Tuning an antibody Fv against a Laceyella DUF4879 domain-containing protein

Target, the DUF4879 protein (possibly a single domain of it): MKGMVFMVKKGKGCTYALVTAMLLSGFAFPSVAGAAVTGHVYWSGAGVLYPGESIHSGKVFLPKGTKVLEITQIASGRDGEDPWQGSYEIKLLNRRGQVVDSCLGDNYNFQTTGECYLEGAKTGIHEVQITNLSSPEMNVLSAKLRD

Starting Fv: VH: EVQLVESGGGLVQPGGSLRLSCAASGFTLSDYEINWVRQAPGKGLEWVGEIDAKSRGSTTHYAESVKGRFTISRDDSKNSLYLQMNSLKTEDTAVYYCARLGYYWGSYSLDDDTSGPWGQGTTVTVSS VL: DIVMTQTPLSLSVTPGQPASISCKSSQSLLDDNDENLLNWVLQKPGQSPQRLIYEASKRFSGVPDRFSGSGSGTDFTLKISRVEAEDVGVYYCMQSFRYITFGQGTKLEIK

Predicted starting complex, target first:
Amino acid sequence: MKGMVFMVKKGKGCTYALVTAMLLSGFAFPSVAGAAVTGHVYWSGAGVLYPGESIHSGKVFLPKGTKVLEITQIASGRDGEDPWQGSYEIKLLNRRGQVVDSCLGDNYNFQTTGECYLEGAKTGIHEVQITNLSSPEMNVLSAKLRD
Amino acid sequence: EVQLVESGGGLVQPGGSLRLSCAASGFTLSDYEINWVRQAPGKGLEWVGEIDAKSRGSTTHYAESVKGRFTISRDDSKNSLYLQMNSLKTEDTAVYYCARLGYYWGSYSLDDDTSGPWGQGTTVTVSS
Amino acid sequence: DIVMTQTPLSLSVTPGQPASISCKSSQSLLDDNDENLLNWVLQKPGQSPQRLIYEASKRFSGVPDRFSGSGSGTDFTLKISRVEAEDVGVYYCMQSFRYITFGQGTKLEIK
Repeated sequence: MKGMVFMVKKGKGCTYALVTAMLLSGFAFPSVAGAAVTGHVYWSGAGVLYPGESIHSGKVFLPKGTKVLEITQIASGRDGEDPWQGSYEIKLLNRRGQVVDSCLGDNYNFQTTGECYLEGAKTGIHEVQITNLSSPEMNVLSAKLRD
Repeated sequence: EVQLVESGGGLVQPGGSLRLSCAASGFTLSDYEINWVRQAPGKGLEWVGEIDAKSRGSTTHYAESVKGRFTISRDDSKNSLYLQMNSLKTEDTAVYYCARLGYYWGSYSLDDDTSGPWGQGTTVTVSS
Repeated sequence: DIVMTQTPLSLSVTPGQPASISCKSSQSLLDDNDENLLNWVLQKPGQSPQRLIYEASKRFSGVPDRFSGSGSGTDFTLKISRVEAEDVGVYYCMQSFRYITFGQGTKLEIK
């Protein structure tokens, strides 16, 4: 079963709120991402991240404006009744390695899909980094940087 | 003193493969973006591709003319990088340089405005 | 791709006289930090290339001050105030705004 998780912008006093639980026992939800993404996709990636590891997009040329990092992921490795597995971070970096914007998210032992809104990009080369901060294993099934 | 030294050039038939090496000394290669640049006989410089610093994920990018045929990799334990060239064409005939060219995250120091080294080049000839 | 166009492609200069090389890019090289991501590269006869200028106007360490770069956006110039015999070679402009592209080169000779 899939769910929708919204990541709230990190920094400048933003509050982190992730809202969605999926029941593993047979609920079906339509994707909350809606119809096909209509904006340009600048980068896509996937991978398994252990604690402290990152997916790096490499150099991506971005026009000025807000970008969306759409991410589908599932984590594992923590025992117990709480489905929470840890946290992760998405950063948009400029050419000089300065953080333009970031999001903080929570990992669960069920699949989630969410959107990170990254504001303040200027025209030029950027990098996106997705870092597993604390989950024993974070499986990024799909990540897309788009308009 | 910082230095890059290329090796592995030679004569190869069209469709063949060749692996070039670039050994660094005097600096930690993985802290910097490193580029491959080639120069065909009597022609100008042409960018081939790059590998980013480890702090940027060691990601690679290639010129369209070589994409899918060439692969850049780095061995941090040997402070060396490689250019694997497959499906070689006669137009790949050139002197190949590795060079520290880009200004990128982790490759710039306030005390170091050195142009960065280029290697001496290694010659690849693709001929029947 | 960003296309880099140099003029002239060949230049013959009397020693001690100035030289000027133009480079035009097909799009602006000005980044969001107001720096022009344009380099000048010299390849002396029989040698590997070396960079002289970065960010349009900044000299690398050890580059003589007779070399100066100027320009912004799409139009850039390299000037040599007094050409010396050791300045012979091929000069390339190189953009690093979106990957790397070189101009065609300008061959400088002493007459």

The site covered target strands and loops around H56–F61, L93–G97 and K122–Q129. Target K59 formed salt bridges with heavy E33 and E50, target R96 with light D31 and E55, and target E127 with heavy R56. Target F61 offered a nonpolar surface to light F97 and R98.

Antibody residues are marked heavy or light, and unmarked ones belong to the target. Numbering is sequential along each chain, with no antibody scheme applied. All structures and binding changes here were predicted by computer, and none was measured in the lab.

1. The starting design was the current lead for heavy E50→H / heavy D52→P / light N33→V. The glutamate had paired with K59, the aspartate had grazed G58 and K59, and the asparagine had rested against R96. The variant scored far below the start. It could not be placed reliably, so lost charge pairing at K59 and a loop strained by proline were only possible causes.

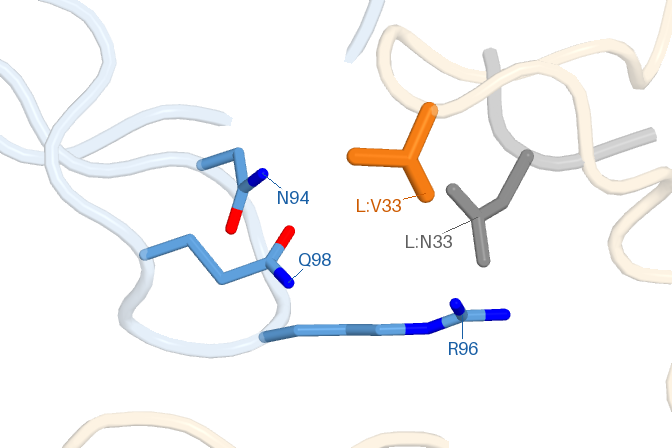
Light N33→V near target N94, R96 and Q98, with the old side chain gray, the new one orange and target residues blue. Here and below, any dashes link polar atoms that lie close in one sampled model; a bond that most other predictions lack is treated as absent in the text.

2. Heavy R56→Y / light D31→S replaced the salt-bridge partners of E127 and R96, respectively. The arginine had also hydrogen-bonded to the backbone of N94 and R95. Binding was predicted to be much weaker. No dependable arrangement emerged, plausibly because two charged anchors went at once.

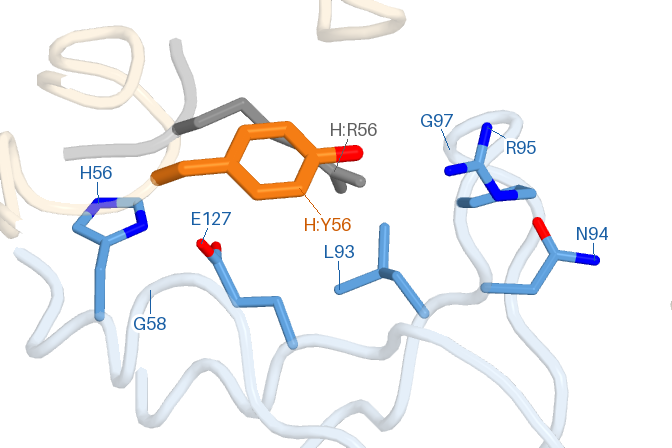
Heavy R56→Y with target residues including N94, R95 and E127.

3. In heavy Y104→F / light F97→I, the tyrosine had only brushed R95, while the phenylalanine had lain against F61 and G124. This step came out behind in the prediction. Heavy F104 held no steady contact, light I97 merely skimmed F61 and I125, and heavy R56 and H61 each lost a hydrogen bond to the target backbone. Isoleucine may have filled the ring's space too poorly to keep the Fv seated.

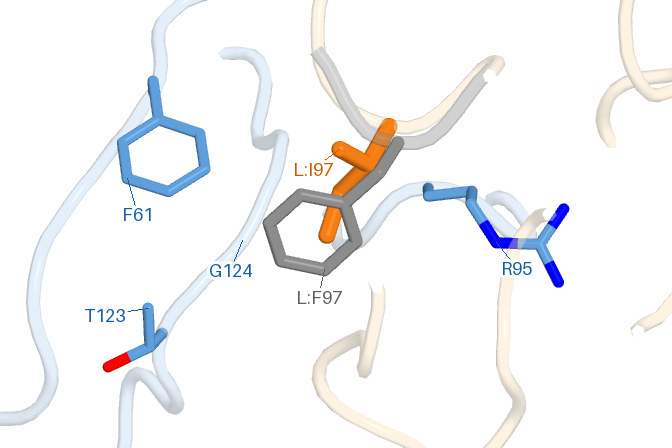
Light F97→I beside target F61, R95, T123 and G124.

4. Heavy E33→Y / light L37→V / light E55→L changed residues that had bridged to K59, leaned on R95 and bridged to R96, in that order. The set was computed to be strongly unfavorable. The tyrosine hydrogen-bonded to K59 and the valine still met R95, but the new leucine disengaged. Although light E35 picked up R96, heavy R56 lost its hydrogen bonds to the target backbone. Neutral side chains were probably poor substitutes for the acids.

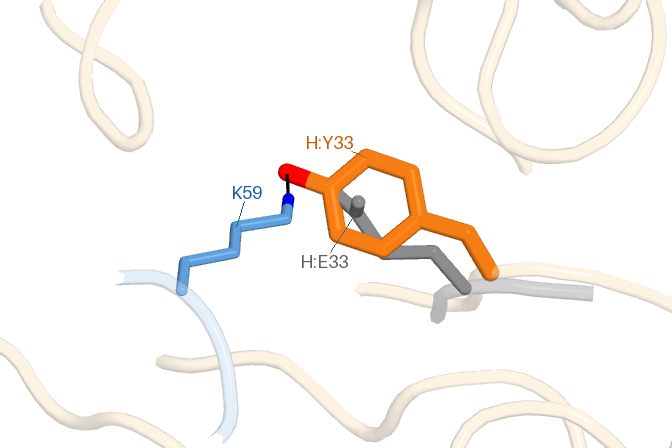
Heavy E33→Y next to target K59.

5. Heavy D52→G / heavy R56→Y altered the aspartate near G58 and K59 and the arginine holding N94, R95 and E127. The pair scored below the start. Glycine made no lasting contact and tyrosine only grazed the surface around E127, though heavy Y104 settled against R95. The ring apparently could not replace arginine's charge and hydrogen bonding.

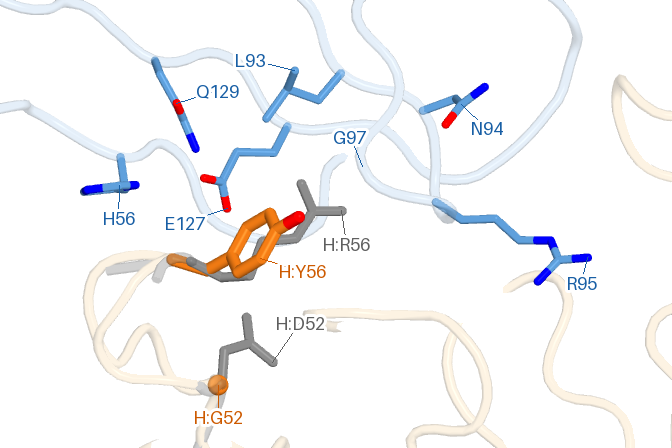
Heavy R56→Y and heavy D52→G with target residues including H56, L93 and E127.

6. Next came heavy S55→A / light D32→E. The serine had been at the fringe of H56 and Q129, and the aspartate had touched K122. The variant was predicted to bind more tightly and became the current lead. Alanine stayed peripheral, while light E32 added contact and a hydrogen bond with N94, plus a backbone hydrogen bond to K122. Its extra reach was the likelier explanation, though neither change was tested alone.

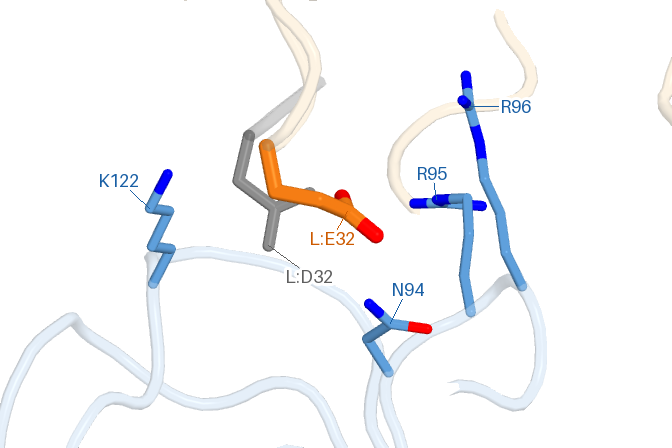
Light D32→E among target N94, R95, R96 and K122.

7. Heavy D52→L / heavy G102→E replaced an aspartate just reaching K59 and a glycine with no regular partner. The prediction was about level, so the current lead stayed. Leucine nestled against K59, glutamate bridged to R95, and heavy Y104 engaged R95 and R96. However, heavy Y103 left R95 and heavy W105 left L93 and G97, so gains and losses may have cancelled.

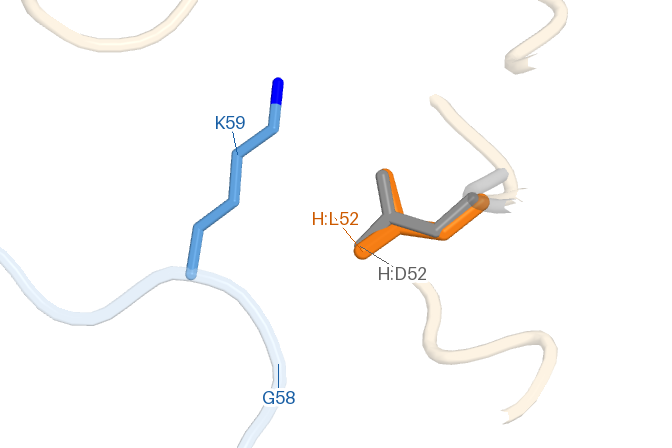
Heavy D52→L beside target G58 and K59.

8. Heavy R56→N / light N33→E exchanged the arginine spanning N94, R95 and E127 and the asparagine against R96. This step came out far behind in the prediction. Light E33 kept the R96 contact, but heavy N56 managed only a hydrogen bond to E127, and heavy W105 lost L93 and G97. A short, neutral amide seemed unable to span the same groups.

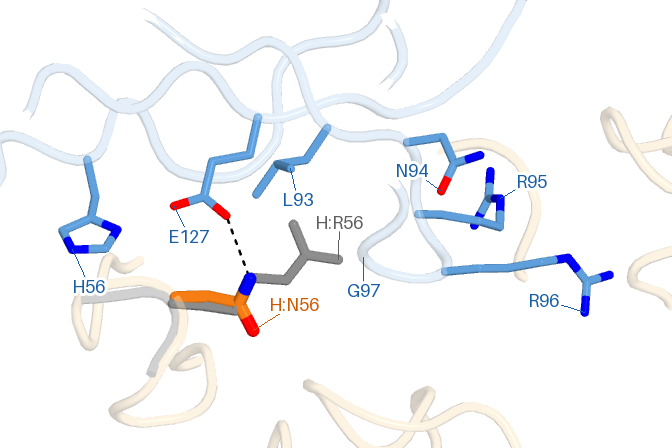
Heavy R56→N with target residues including N94, R95, G97 and E127.

9. Heavy D52→P / heavy L110→I involved residues with only glancing contacts, to K59 and R96 respectively. The pair was predicted to diminish binding sharply. Neither new residue held the target, heavy T59 and H61 came off G58, and heavy R56 lost its bond to R95 while leaning on E127. Proline may have distorted CDR-H2, the heavy-chain loop running along this patch.

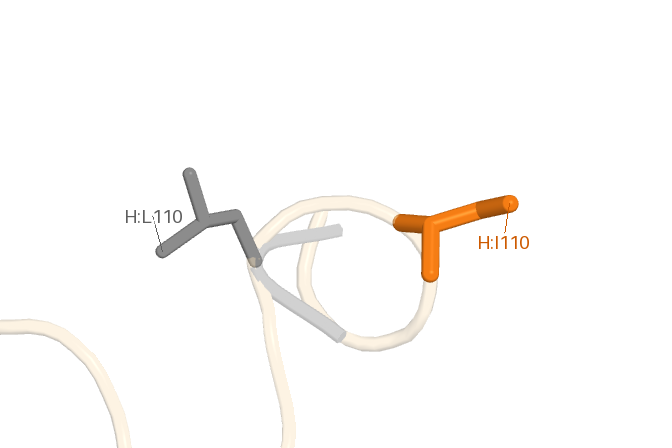
Heavy L110→I, with the old binder laid onto the new pose and no target residue close enough to draw.

10. In heavy T59→N / heavy W105→R / light Y99→E, the threonine had touched G58, the tryptophan had covered L93 and G97, and the tyrosine had lain along K59 and bonded to its backbone. The variant scored below the current lead. Asparagine kept G58, but the two charged replacements found no stable partner, and heavy R56 lost its bond to N94. Missing aromatic surface was a likely cost.

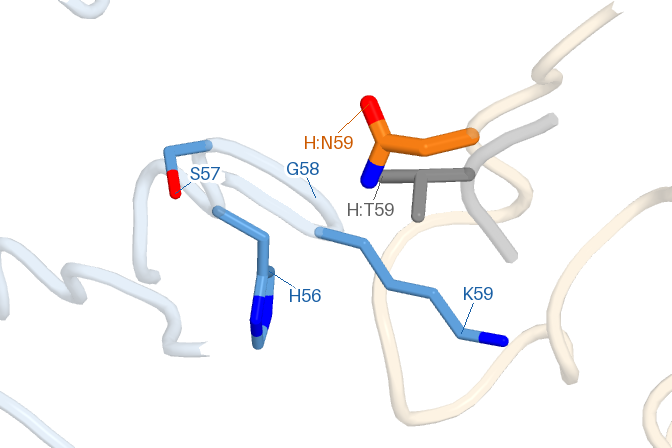
Heavy T59→N near target H56, S57, G58 and K59.

11. Heavy T59→D / heavy W105→S / light E32→R changed the same threonine and tryptophan, along with the glutamate bonded to N94 and K122. The combination was computed to be highly unfavorable. Its placement was too uncertain to read contacts from. An arginine beside K122 could have caused repulsion, and serine offered little to cover L93.

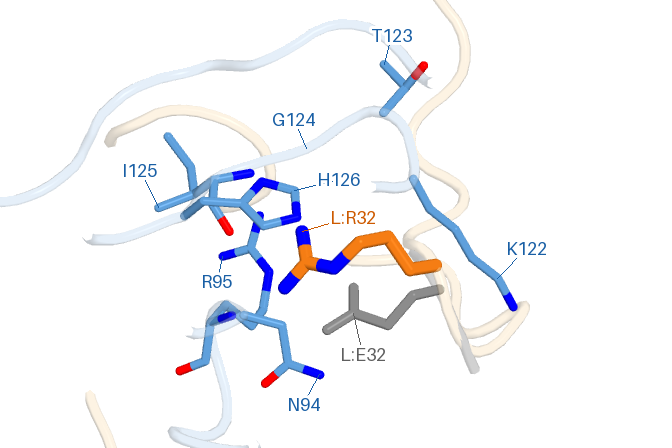
Light E32→R, laid onto the earlier design's pose, with target residues including N94, R95 and K122.

12. With light E35→W / light F97→R, the glutamate had skimmed R96, while the phenylalanine had contacted F61, T123 and G124 and made a backbone hydrogen bond to R95. Predicted binding fell far below that of the current lead. No trustworthy complex resulted. Putting a positive charge on a nonpolar patch near R95 was one plausible problem, and tryptophan's bulk another.

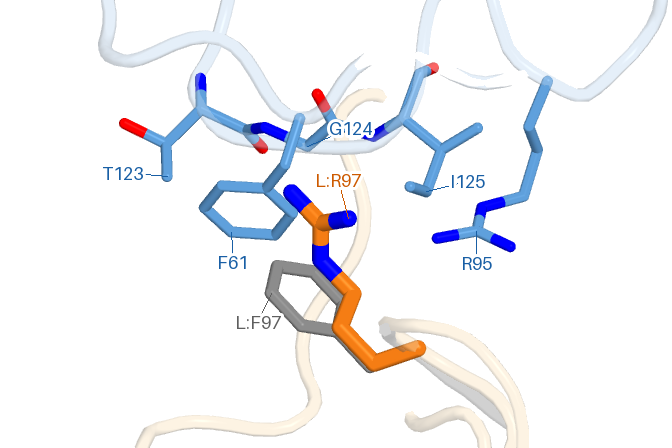
Light F97→R, laid onto the earlier design's pose, with target residues including F61, R95 and G124.

13. Light R98→N / light Y99→F replaced the arginine against F61 and the tyrosine that touched K59 and bonded to its backbone. This pair came out ahead in the prediction and was carried forward. Both positions kept their packing, although the hydrogen bond went with the hydroxyl, heavy W105 lost G97 and light F97 lost T123. The contacts did not explain the gain, but shedding positive charge near a basic site may have helped.

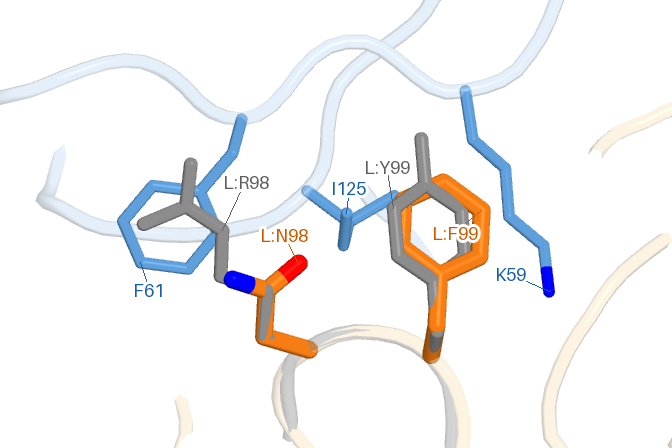
Light R98→N and light Y99→F with target K59, F61 and I125.

14. Heavy T59→H / heavy Y104→W enlarged the residue on G58 and the one brushing R95 and R96. The variant was predicted to bind more weakly than the current lead. Yet histidine bonded to the backbone of H56 and G58, tryptophan reached K59, R95 and I125, and heavy D52 bridged to K59. Heavy E50 lost its packing against K59 and heavy H61 left G58, suggesting that the bulk disturbed an existing fit.

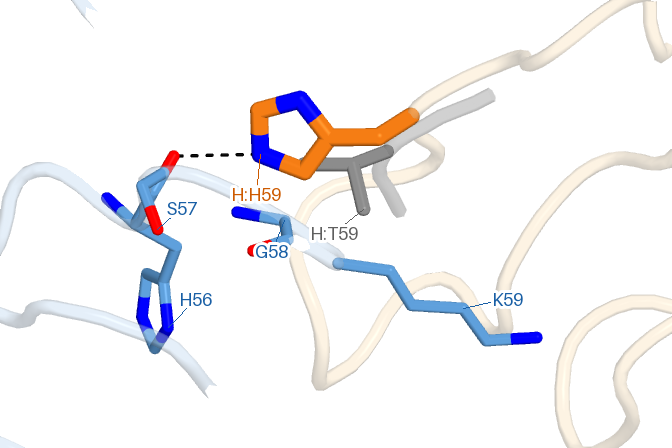
Heavy T59→H alongside target H56, S57, G58 and K59.

15. Heavy A55→G / heavy G57→Q changed two residues at the edge of H56. This step scored below the current lead. Heavy G55 lost touch, glutamine lay against H56, and light F97 and F99 gained T123 and I125 respectively, while heavy H61 left G58. The contacts gave no clear cause, though moving a glycine could have altered the loop's preferred shape.

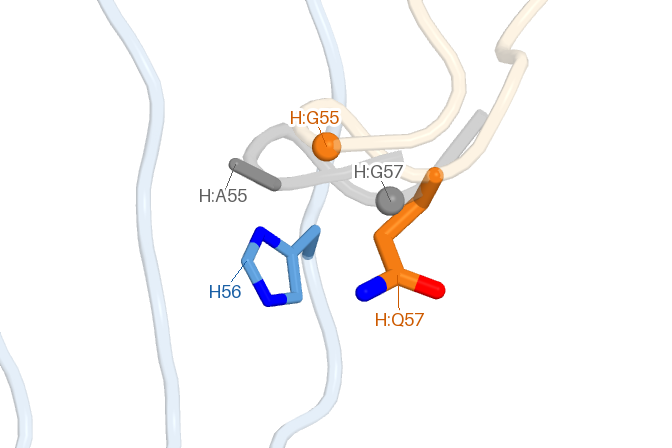
Heavy G57→Q and heavy A55→G near target H56.

16. In heavy D52→L / light E35→V / light S96→E, the two acids had grazed K59 and R96 respectively, and the serine had made a backbone hydrogen bond to R95. The set was predicted to boost binding and became the current lead. Leucine settled against K59, valine stayed marginal and light E96 kept the backbone bond. Heavy T59 gained H56 and heavy W105 regained G97, while light N33 left R96. Leucine may have suited lysine's hydrocarbon stem, and the new acid the basic surroundings, but the same leucine had featured in the level result of step 7, so it could not take sole credit.

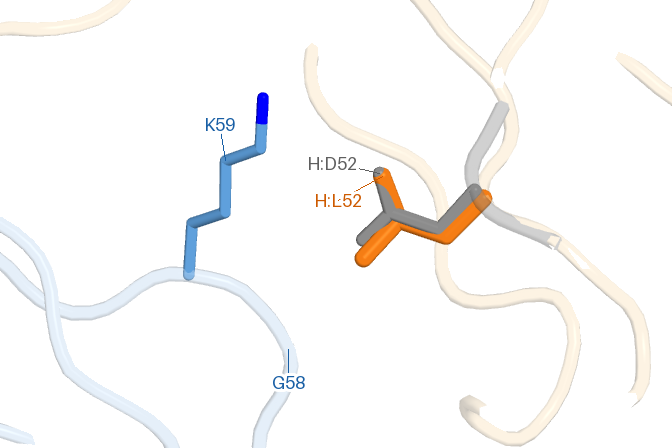
Heavy D52→L with target G58 and K59.

The best design overall came from step 16 and scored far above the start, with a confidently predicted interface. It carried heavy D52→L / S55→A and light D32→E / E35→V / S96→E / R98→N / Y99→F.

Final Fv: VH: EVQLVESGGGLVQPGGSLRLSCAASGFTLSDYEINWVRQAPGKGLEWVGEILAKARGSTTHYAESVKGRFTISRDDSKNSLYLQMNSLKTEDTAVYYCARLGYYWGSYSLDDDTSGPWGQGTTVTVSS VL: DIVMTQTPLSLSVTPGQPASISCKSSQSLLDENDVNLLNWVLQKPGQSPQRLIYEASKRFSGVPDRFSGSGSGTDFTLKISRVEAEDVGVYYCMQEFNFITFGQGTKLEIK

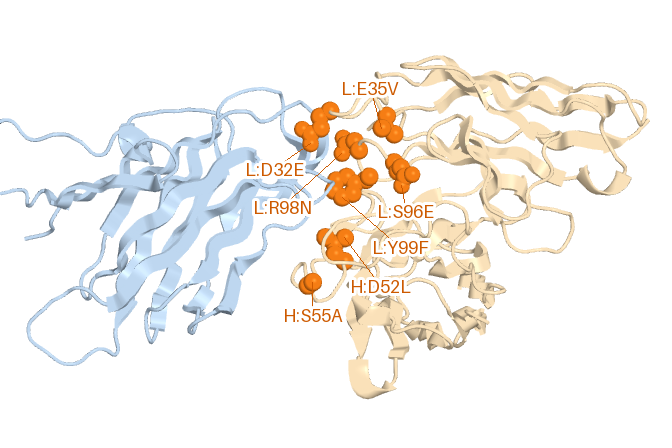
The whole final complex, with the target pale blue, the binder pale orange and side chains that differ from the start as orange spheres.

Because changes always came in groups, the preferences at single positions remained inferences. The predictions favored surrounding target K59 with acids at heavy 33 and 50, nonpolar side chains at heavy 52 and light 99, and heavy H61 on its backbone. They favored arginine at heavy 56 for E127, an acid at light 31 for R96, and glutamate at light 32 for N94 and K122. Target R95 was held by light L37 and by backbone bonds from light 96 and 97. Aromatic rings suited light 97, against F61 and G124, and heavy 105, against L93 and G97, while a neutral asparagine served at light 98.

The predictions went against sets that removed those charged anchors, replaced the rings with charged or smaller nonaromatic side chains, put proline or glycine at heavy 52, or added bulk at heavy 57 and 59. Extra contacts alone did not ensure tighter predicted binding, particularly when the existing fit around G58 and K59 was disturbed.